The target was an HD-GYP domain-containing protein from Epsilonproteobacteria.

Target sequence: MKDINKEIDIAFEKKFLDDFIVMLKLYKPYLHDKINQTGIISTMIGKALGIEEPQYYLAGYYANVGLMSVGNLISKSGHLTEDEYAVVKRHPVLGSEYLERKGLKLCADYTYFHHEMPDGSGYFKESNYPKEAAYINIADVFQGCVTPKPYRPPLTIREAIKATLDDYRSYIMIDQNEVAEIEKVLRAFYETL

Starting binder sequence: GRPERERDRQRVINFLQDYLAFLRAKPGANPEIIRLAEEAIRLLRQDDPAVVQIFVRIMQLQP

Structure prediction before any mutation:
């Protein structure tokens, strides 16, 4: 059964998020660029792989929404303390909780896991999770590699591809044809820089 | 530049005005969210970065 009020609420939530990103452009341009470019790369990956799930495409933009809660820690030069790092590591939980309240369960799952790695070395030490979160992780990591940070210049394309994809080449979560297609996407995004 | 930034700021203000109209028409809307949206508009008109914290608070309170 369709609920017209629910459809209106969902459309308005999309507008809220779009204009939230515009608001970040005004006052937090580093965070804006991270969110927007990660979303662009995630979208390019999804289209190349034929992903039809709409919540995957939202998750590409929302995975890092929890970073708003950590203020200046994201742009800090130098190493984070253990306490600061613990704060940063909570952003997938914070974003996931927000998305769950909005009824976006798949989006929340992809967001929760987007810092996990197939070898279990990620934030929550999980190795069994949706591969859509891995695509978003790839987009997020690549964006970080190819953009300047306060503490280092951008990596070269060869360094960025290695840093982003090498951990996926020996695991079955993403097959090698998909890894190859994703590499083409990352190189294409790089050419737009 | 300045004209693009002014358009973006006005776009966000226009959105918040529409959001307020939606909230005021919705039965049971959280009155704290309404007050925060009003404050966000005021801060945007003043070009005050404190508006970022207001958006975070609205997101925390949204059902």
């Amino acid at each position: 059964m369709k609920d017209i009020n629910k459809e209106i609420d969902i459309a308005f939530e999309k507008k809220f998020l779009d204009d939230f990103i515009v608001m970040l452009k005004l006052y937090k341009p580093y965070l804006h660029d991270k969110i927007n470019q990660t979303g662009i790369i995630s979208t390019m990956i999804g289209k190349a792989l034929g992903i039809e799930e709409p919540q995957y495409y939202l998750a590409g933009y929302y995975a890092n929404v929890g970073l708003m809660s950590v203020g200046n820690l994201i742009s800090k030069s130098g190493h984070l303390t253990e306490d600061e790092y613990a704060v940063v590591k909570r952003h997938p939980v914070l974003g996931s909780e927000y998305l769950e309240r909005k009824g976006l369960k798949l989006c929340a799952d992809y967001t929760y896991f987007h810092h996990e790695m197939p070898d279990g070395s990620g934030y929550f030490k999980e190795s069994n999770y949706p591969k859509e979160a891995a695509y978003i992780n790839i987009a997020d990591v690549f964006q970080g590699c190819v953009t300047p940070k306060p503490y280092r210049p951008p990596l070269t394309i060869r360094e960025a591809i290695k840093a982003t994809l090498d951990d996926y080449r020996s695991y079955i979560m993403i097959d090698q044809n998909e890894v190859a297609e994703i590499e083409k996407v990352l190189r294409a995004f790089y050419e737009t820089l | 530049g300045r004209p693009e930034r002014e358009r973006d700021r006005q776009r966000v203000i226009n959105f918040l005005q529409d959001y307020l109209a939606f909230l005021r028409a919705k039965p049971g809307a959280n009155p704290e969210i309404i007050r925060l949206a009003e404050e966000a508009i005021r801060l945007l008109r003043q070009d005050d970065p404190a508006v970022v914290q207001i958006f975070v608070r609205i997101m925390q309170l949204q059902p």

All structures and binding effects here were predicted by a model, not measured in experiments.

The first candidate changed the binder's tyrosine 19 to tryptophan and glutamine 62 to methionine, and scored about level with the starting design, which remained the parent sequence. Trp19 reached target Phe16, while Met62 traded hydrogen bonds to target Tyr98 and Lys102 for packing against Glu13 and Phe16. Gains and losses may have cancelled.

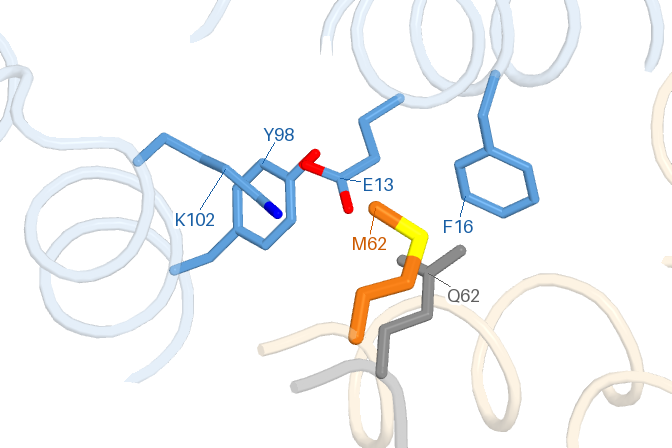
Glutamine 62 to methionine, with the old side chain gray, the new one orange, and target Glu13, Phe16, Tyr98 and Lys102 blue. Each close-up shows one of several predicted models, with close polar atoms joined by dashes; some don't hold up in repeat predictions, and the text doesn't count them.

Pairing aspartate 47 to serine with glutamine 62 to methionine made binding less likely, by the model. Ser47 lost the hydrogen bond to target Tyr27, and Met62 again gave up its predecessor's side-chain hydrogen bonds, perhaps without enough new packing to compensate.

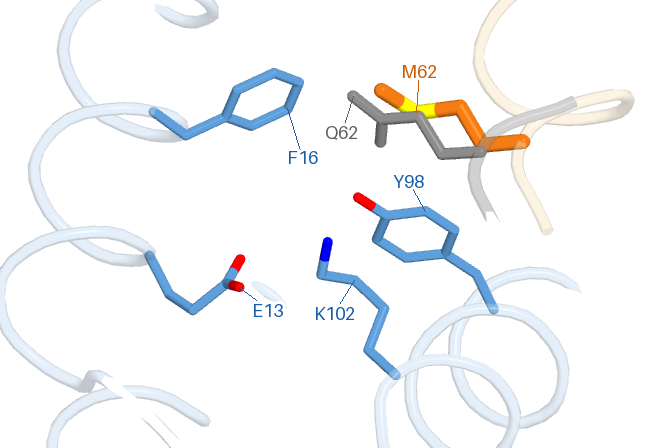
Glutamine 62 to methionine, near target Glu13, Phe16, Tyr98 and Lys102.

With glutamine 17 to glutamate and phenylalanine 22 to glutamate, the next candidate scored above the parent sequence and replaced it. Neither glutamate touched the target steadily, and Phe22's contacts with target Asp9 and Phe12 vanished. Binder Gln60 and Gln62 settled against target Leu94 and Tyr98, respectively, but the contacts did not clearly explain the gain.

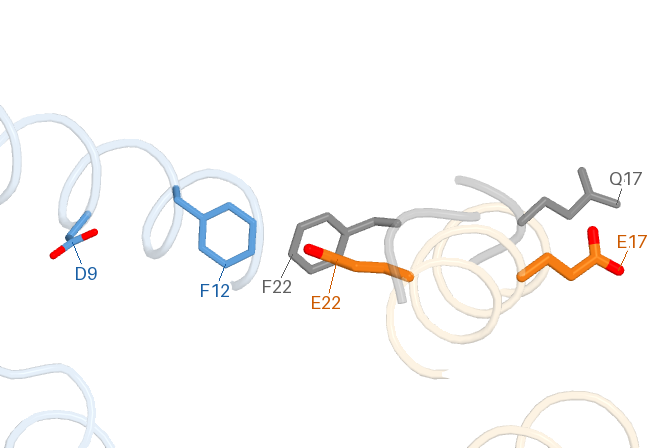
Phenylalanine 22 to glutamate and glutamine 17 to glutamate, with target Asp9 and Phe12.

Changing aspartate 8 to alanine and proline 63 to valine put the design far below the parent sequence. Target Lys25 lost its salt bridges to binder Asp8 and Glu4, and position 63 lost its backbone hydrogen bond to target Lys102. Losses at either end could have been responsible.

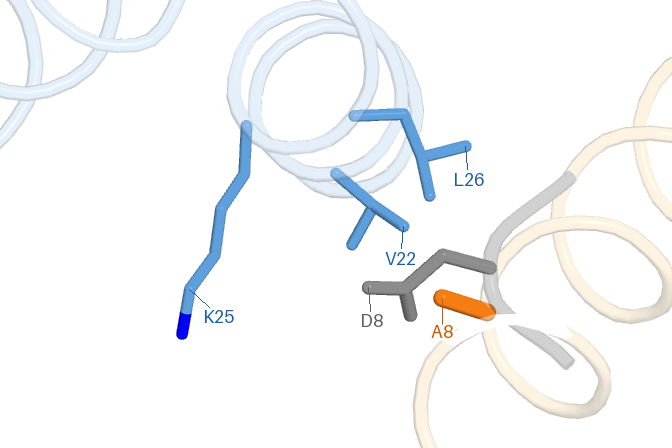
Aspartate 8 to alanine, beside target Val22, Lys25 and Leu26.

Arginine 45 to glutamine with phenylalanine 55 to tryptophan left predicted binding essentially unchanged, and neither was kept. Position 45 had no stable target contact in either form. The larger Trp55 ring stayed against target Phe20 and Met23 and added Phe16 and Asp19, but nearby losses, including binder Met59's contact with target Val65, may have offset this.

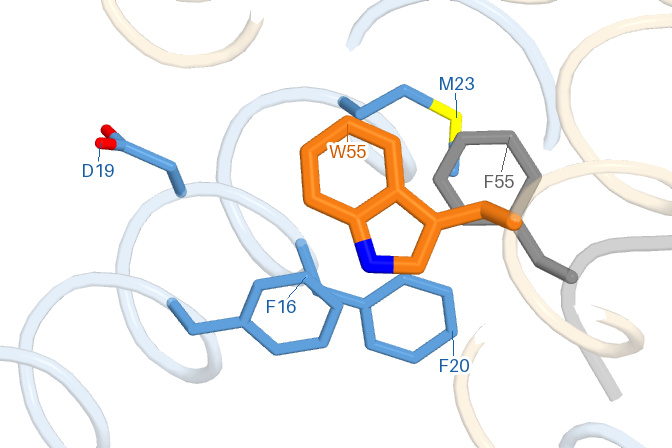
Phenylalanine 55 to tryptophan, among target Phe16, Asp19, Phe20 and Met23.

A candidate combining arginine 9 to lysine, leucine 44 to methionine and aspartate 47 to glycine was more likely to bind, by the model, and became the parent sequence. Lys9 eased away from target Leu26, Met44 only grazed the target, and Gly47 gave up the hydrogen bond to target Tyr27. The benefit may have been indirect: glycine allows a loop more shapes, and binder Asp8 and Met59 gained contacts with target Leu26 and Phe20, respectively.

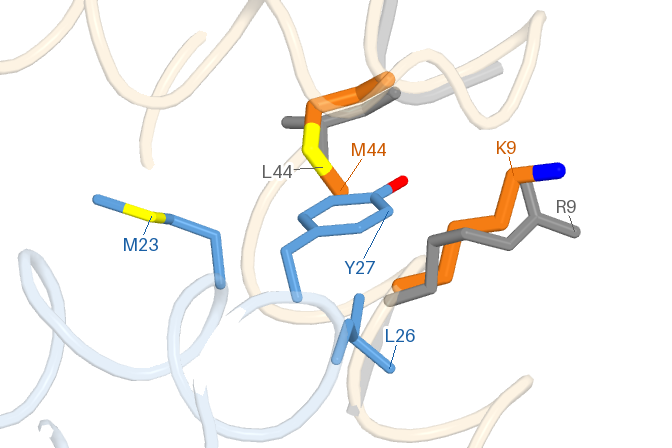
Leucine 44 to methionine and arginine 9 to lysine, with target Met23, Leu26 and Tyr27.

Next came arginine 5 to glutamine, phenylalanine 15 to tyrosine and methionine 59 to leucine, which together scored below the parent sequence. Gln5 and Leu59 preserved the existing contacts, but Tyr15, in the first helix, lost target Phe16 and Phe20. Its hydroxyl may have been poorly suited to that nonpolar patch.

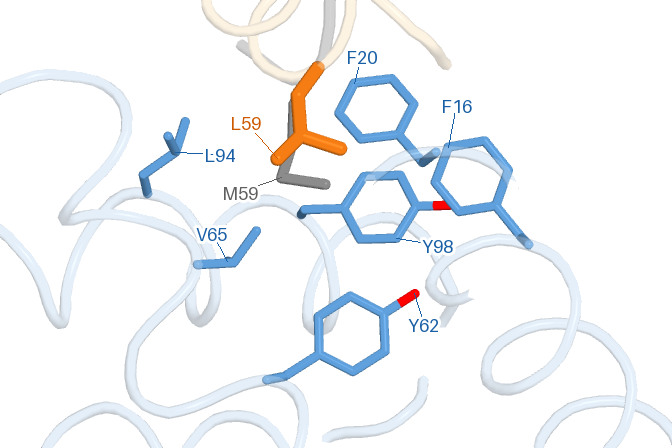
Methionine 59 to leucine, among target Phe16, Phe20, Val65, Leu94 and Tyr98.

Mutating arginine 5 to glutamate and leucine 61 to phenylalanine produced a near tie, so the parent sequence stayed. Glu5 still leaned on target Leu26 despite the reversed charge, and Phe61, like the leucine, only brushed target Arg101.

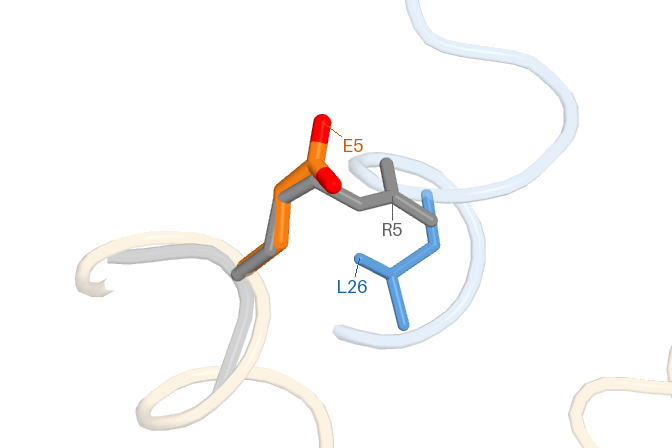
Arginine 5 to glutamate, beside target Leu26.

Valine 12 to isoleucine, methionine 44 to phenylalanine and valine 56 to isoleucine made the design much less likely to bind, by the model. Both isoleucines kept their partners and Phe44 pressed against target Leu26 and Tyr27, yet binder Asp8 and Phe15 lost some packing. The added bulk may have shifted the first helix.

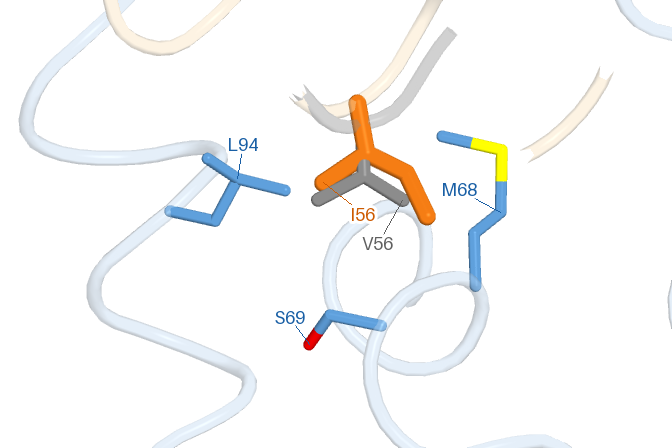
Valine 56 to isoleucine, near target Met68, Ser69 and Leu94.

The candidate carrying proline 49 to isoleucine and glutamine 60 to methionine scored far below the parent sequence. Ile49 still met target Tyr27, but binder residues 59 and 60 both parted from target Leu94. That loss may have mattered, as may removing a rigid proline from the start of the third helix.

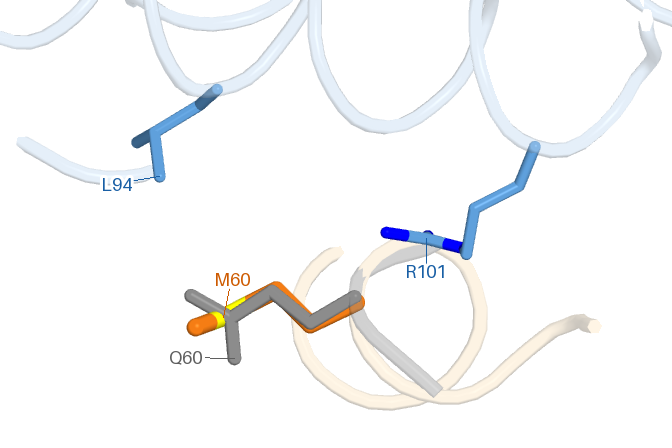
Glutamine 60 to methionine, with target Leu94 and Arg101.

After valine 52 to alanine and glutamine 62 to tryptophan, the model rated binding far less likely. The small Ala52 lost target Tyr27 and Met68 and touched Met23 and Lys28 instead, while Trp62 kept target Tyr98 and added Lys102. An underfilled space at 52 or excess bulk at 62 could explain the drop.

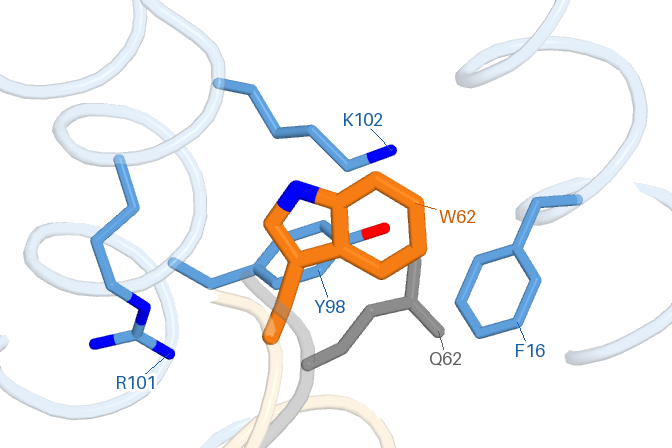
Glutamine 62 to tryptophan, near target Phe16, Tyr98, Arg101 and Lys102.

Arginine 5 to leucine, aspartate 8 to alanine and arginine 11 to lysine together scored far below the parent sequence. Leu5 stayed against target Leu26, and Lys11 held the salt bridge to target Asp19 but lost Val22. The uncharged Ala8 could not pair with target Lys25, a plausible cause.

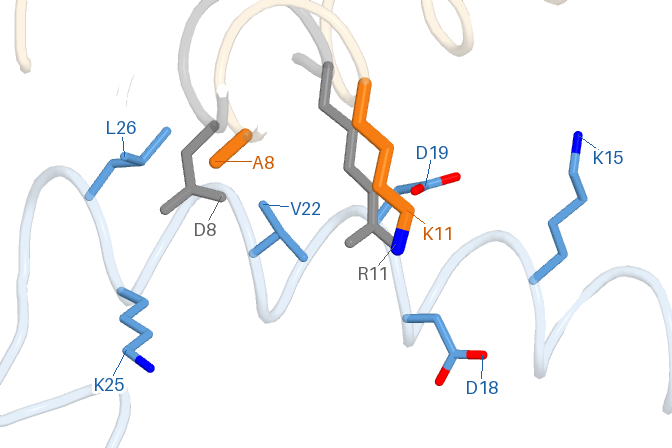
Aspartate 8 to alanine and arginine 11 to lysine, with target Asp19, Val22, Lys25 and Leu26.

Another candidate changed aspartate 8 to glutamate, arginine 11 to tyrosine and phenylalanine 55 to glutamine, and was predicted to be far less likely to bind. Glu8 preserved the salt bridge to target Lys25, but Tyr11 lost the one to target Asp19. Gln55 placed a polar amide against target Phe20 and Met23, probably a poor substitute for an aromatic ring.

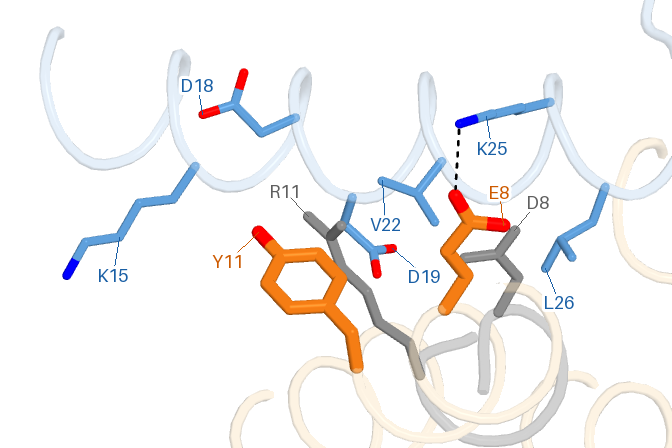
Aspartate 8 to glutamate and arginine 11 to tyrosine, with target Asp19, Val22, Lys25 and Leu26.

Converting aspartate 8 to alanine, valine 12 to alanine and proline 49 to alanine left the design far below the parent sequence. Ala49 still reached target Tyr27, but Ala8 lost the salt bridge and Ala12 lost close packing with target Val22 and Met23. Methyl groups were probably too small to hold the first helix snugly there.

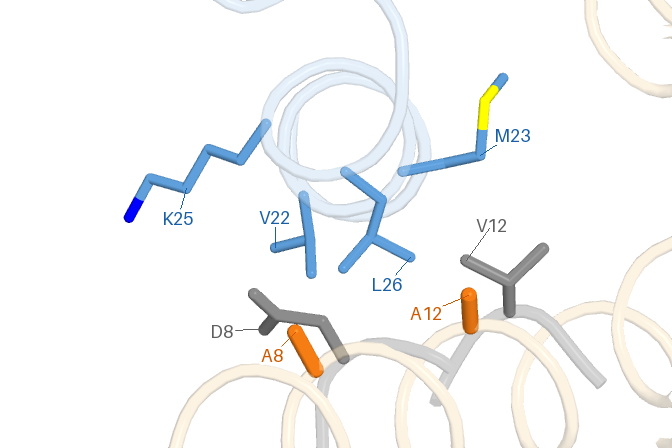
Aspartate 8 to alanine and valine 12 to alanine, near target Val22, Met23, Lys25 and Leu26.

Glutamine 53 to asparagine with glutamine 62 to isoleucine scored above the parent sequence, and both mutations were carried forward. Asn53 lost a hydrogen bond to the backbone of target Met68. Ile62 kept its contacts with target Tyr98 and Arg101 and added Phe16. A branched hydrocarbon may suit those aromatic rings, though methionine had also reached them in a candidate that did not improve, and neither mutation was tested alone.

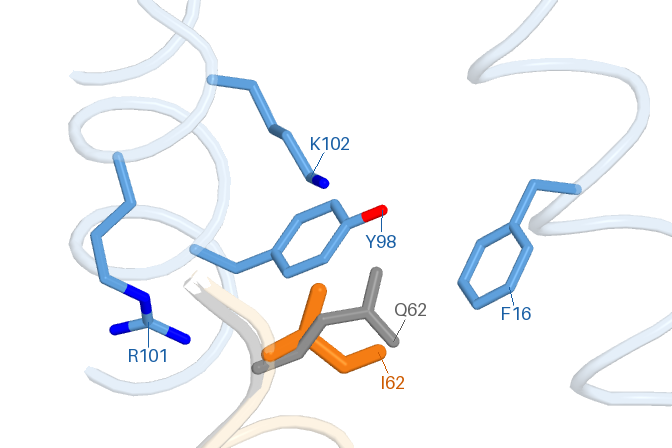
Glutamine 62 to isoleucine, among target Phe16, Tyr98, Arg101 and Lys102.

Glycine 47 to alanine, phenylalanine 55 to arginine and isoleucine 62 to leucine made binding far less likely, by the model. Ala47 and Leu62 had the same contacts as before. Arg55 hydrogen-bonded to the backbone of target Phe16 but brought a charge against nonpolar Phe20 and Met23, probably at a cost. Binder Arg11 also lost its salt bridge to target Asp19.

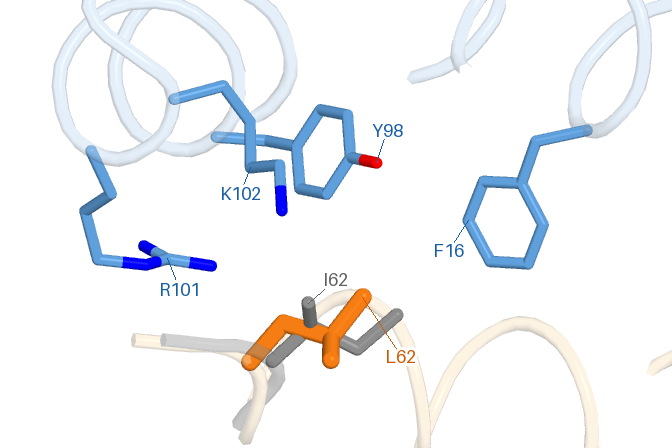
Isoleucine 62 to leucine, among target Phe16, Tyr98, Arg101 and Lys102.

The best design overall carried Lys9, Glu17, Glu22, Met44, Gly47, Asn53 and Ile62. It scored far above the starting design, and its interface was predicted with confidence.

Final binder sequence: GRPERERDKQRVINFLEDYLAELRAKPGANPEIIRLAEEAIRLMRQGDPAVVNIFVRIMQLIP

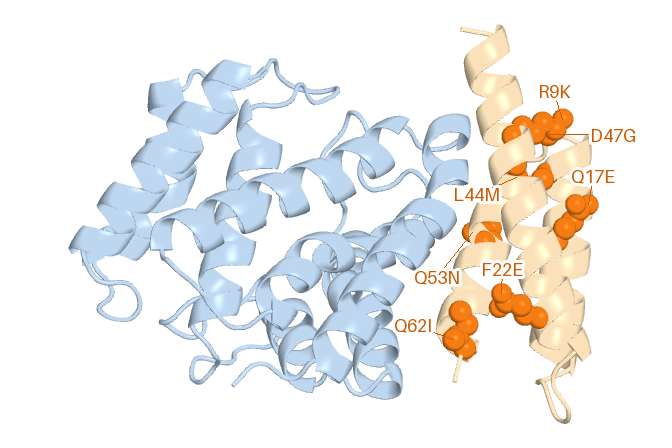
The final complex, with the target pale blue, the binder pale orange and side chains that differ from the start as orange spheres.

The predictions favored a nonpolar interface edged with salt bridges, carried by the binder's first and third helices and its tail. In the first helix, that meant acidic Asp8 facing target Lys25, basic Arg11 facing Asp19, compact Val12 against Val22 and Met23, and aromatic Phe15 against Phe16 and Phe20. In the third, Pro49, Val51 and Val52 covered target Tyr27, an aromatic ring at 55 met Phe20 and Met23, Val56 met Met68, and Met59 lay among Phe20, Val65, Leu94 and Tyr98. In the tail, nonpolar Ile62 touched target Phe16 and Tyr98, alongside backbone hydrogen bonds to Arg101 and Lys102.

The model disfavored candidates with alanine at binder position 8, 12 or 52, tyrosine at 11 or 15, a polar or charged residue at 55, a replacement for Pro49, or added bulk at 12, 44 and 56 together. Because every candidate combined mutations, these preferences for individual positions remained inferences.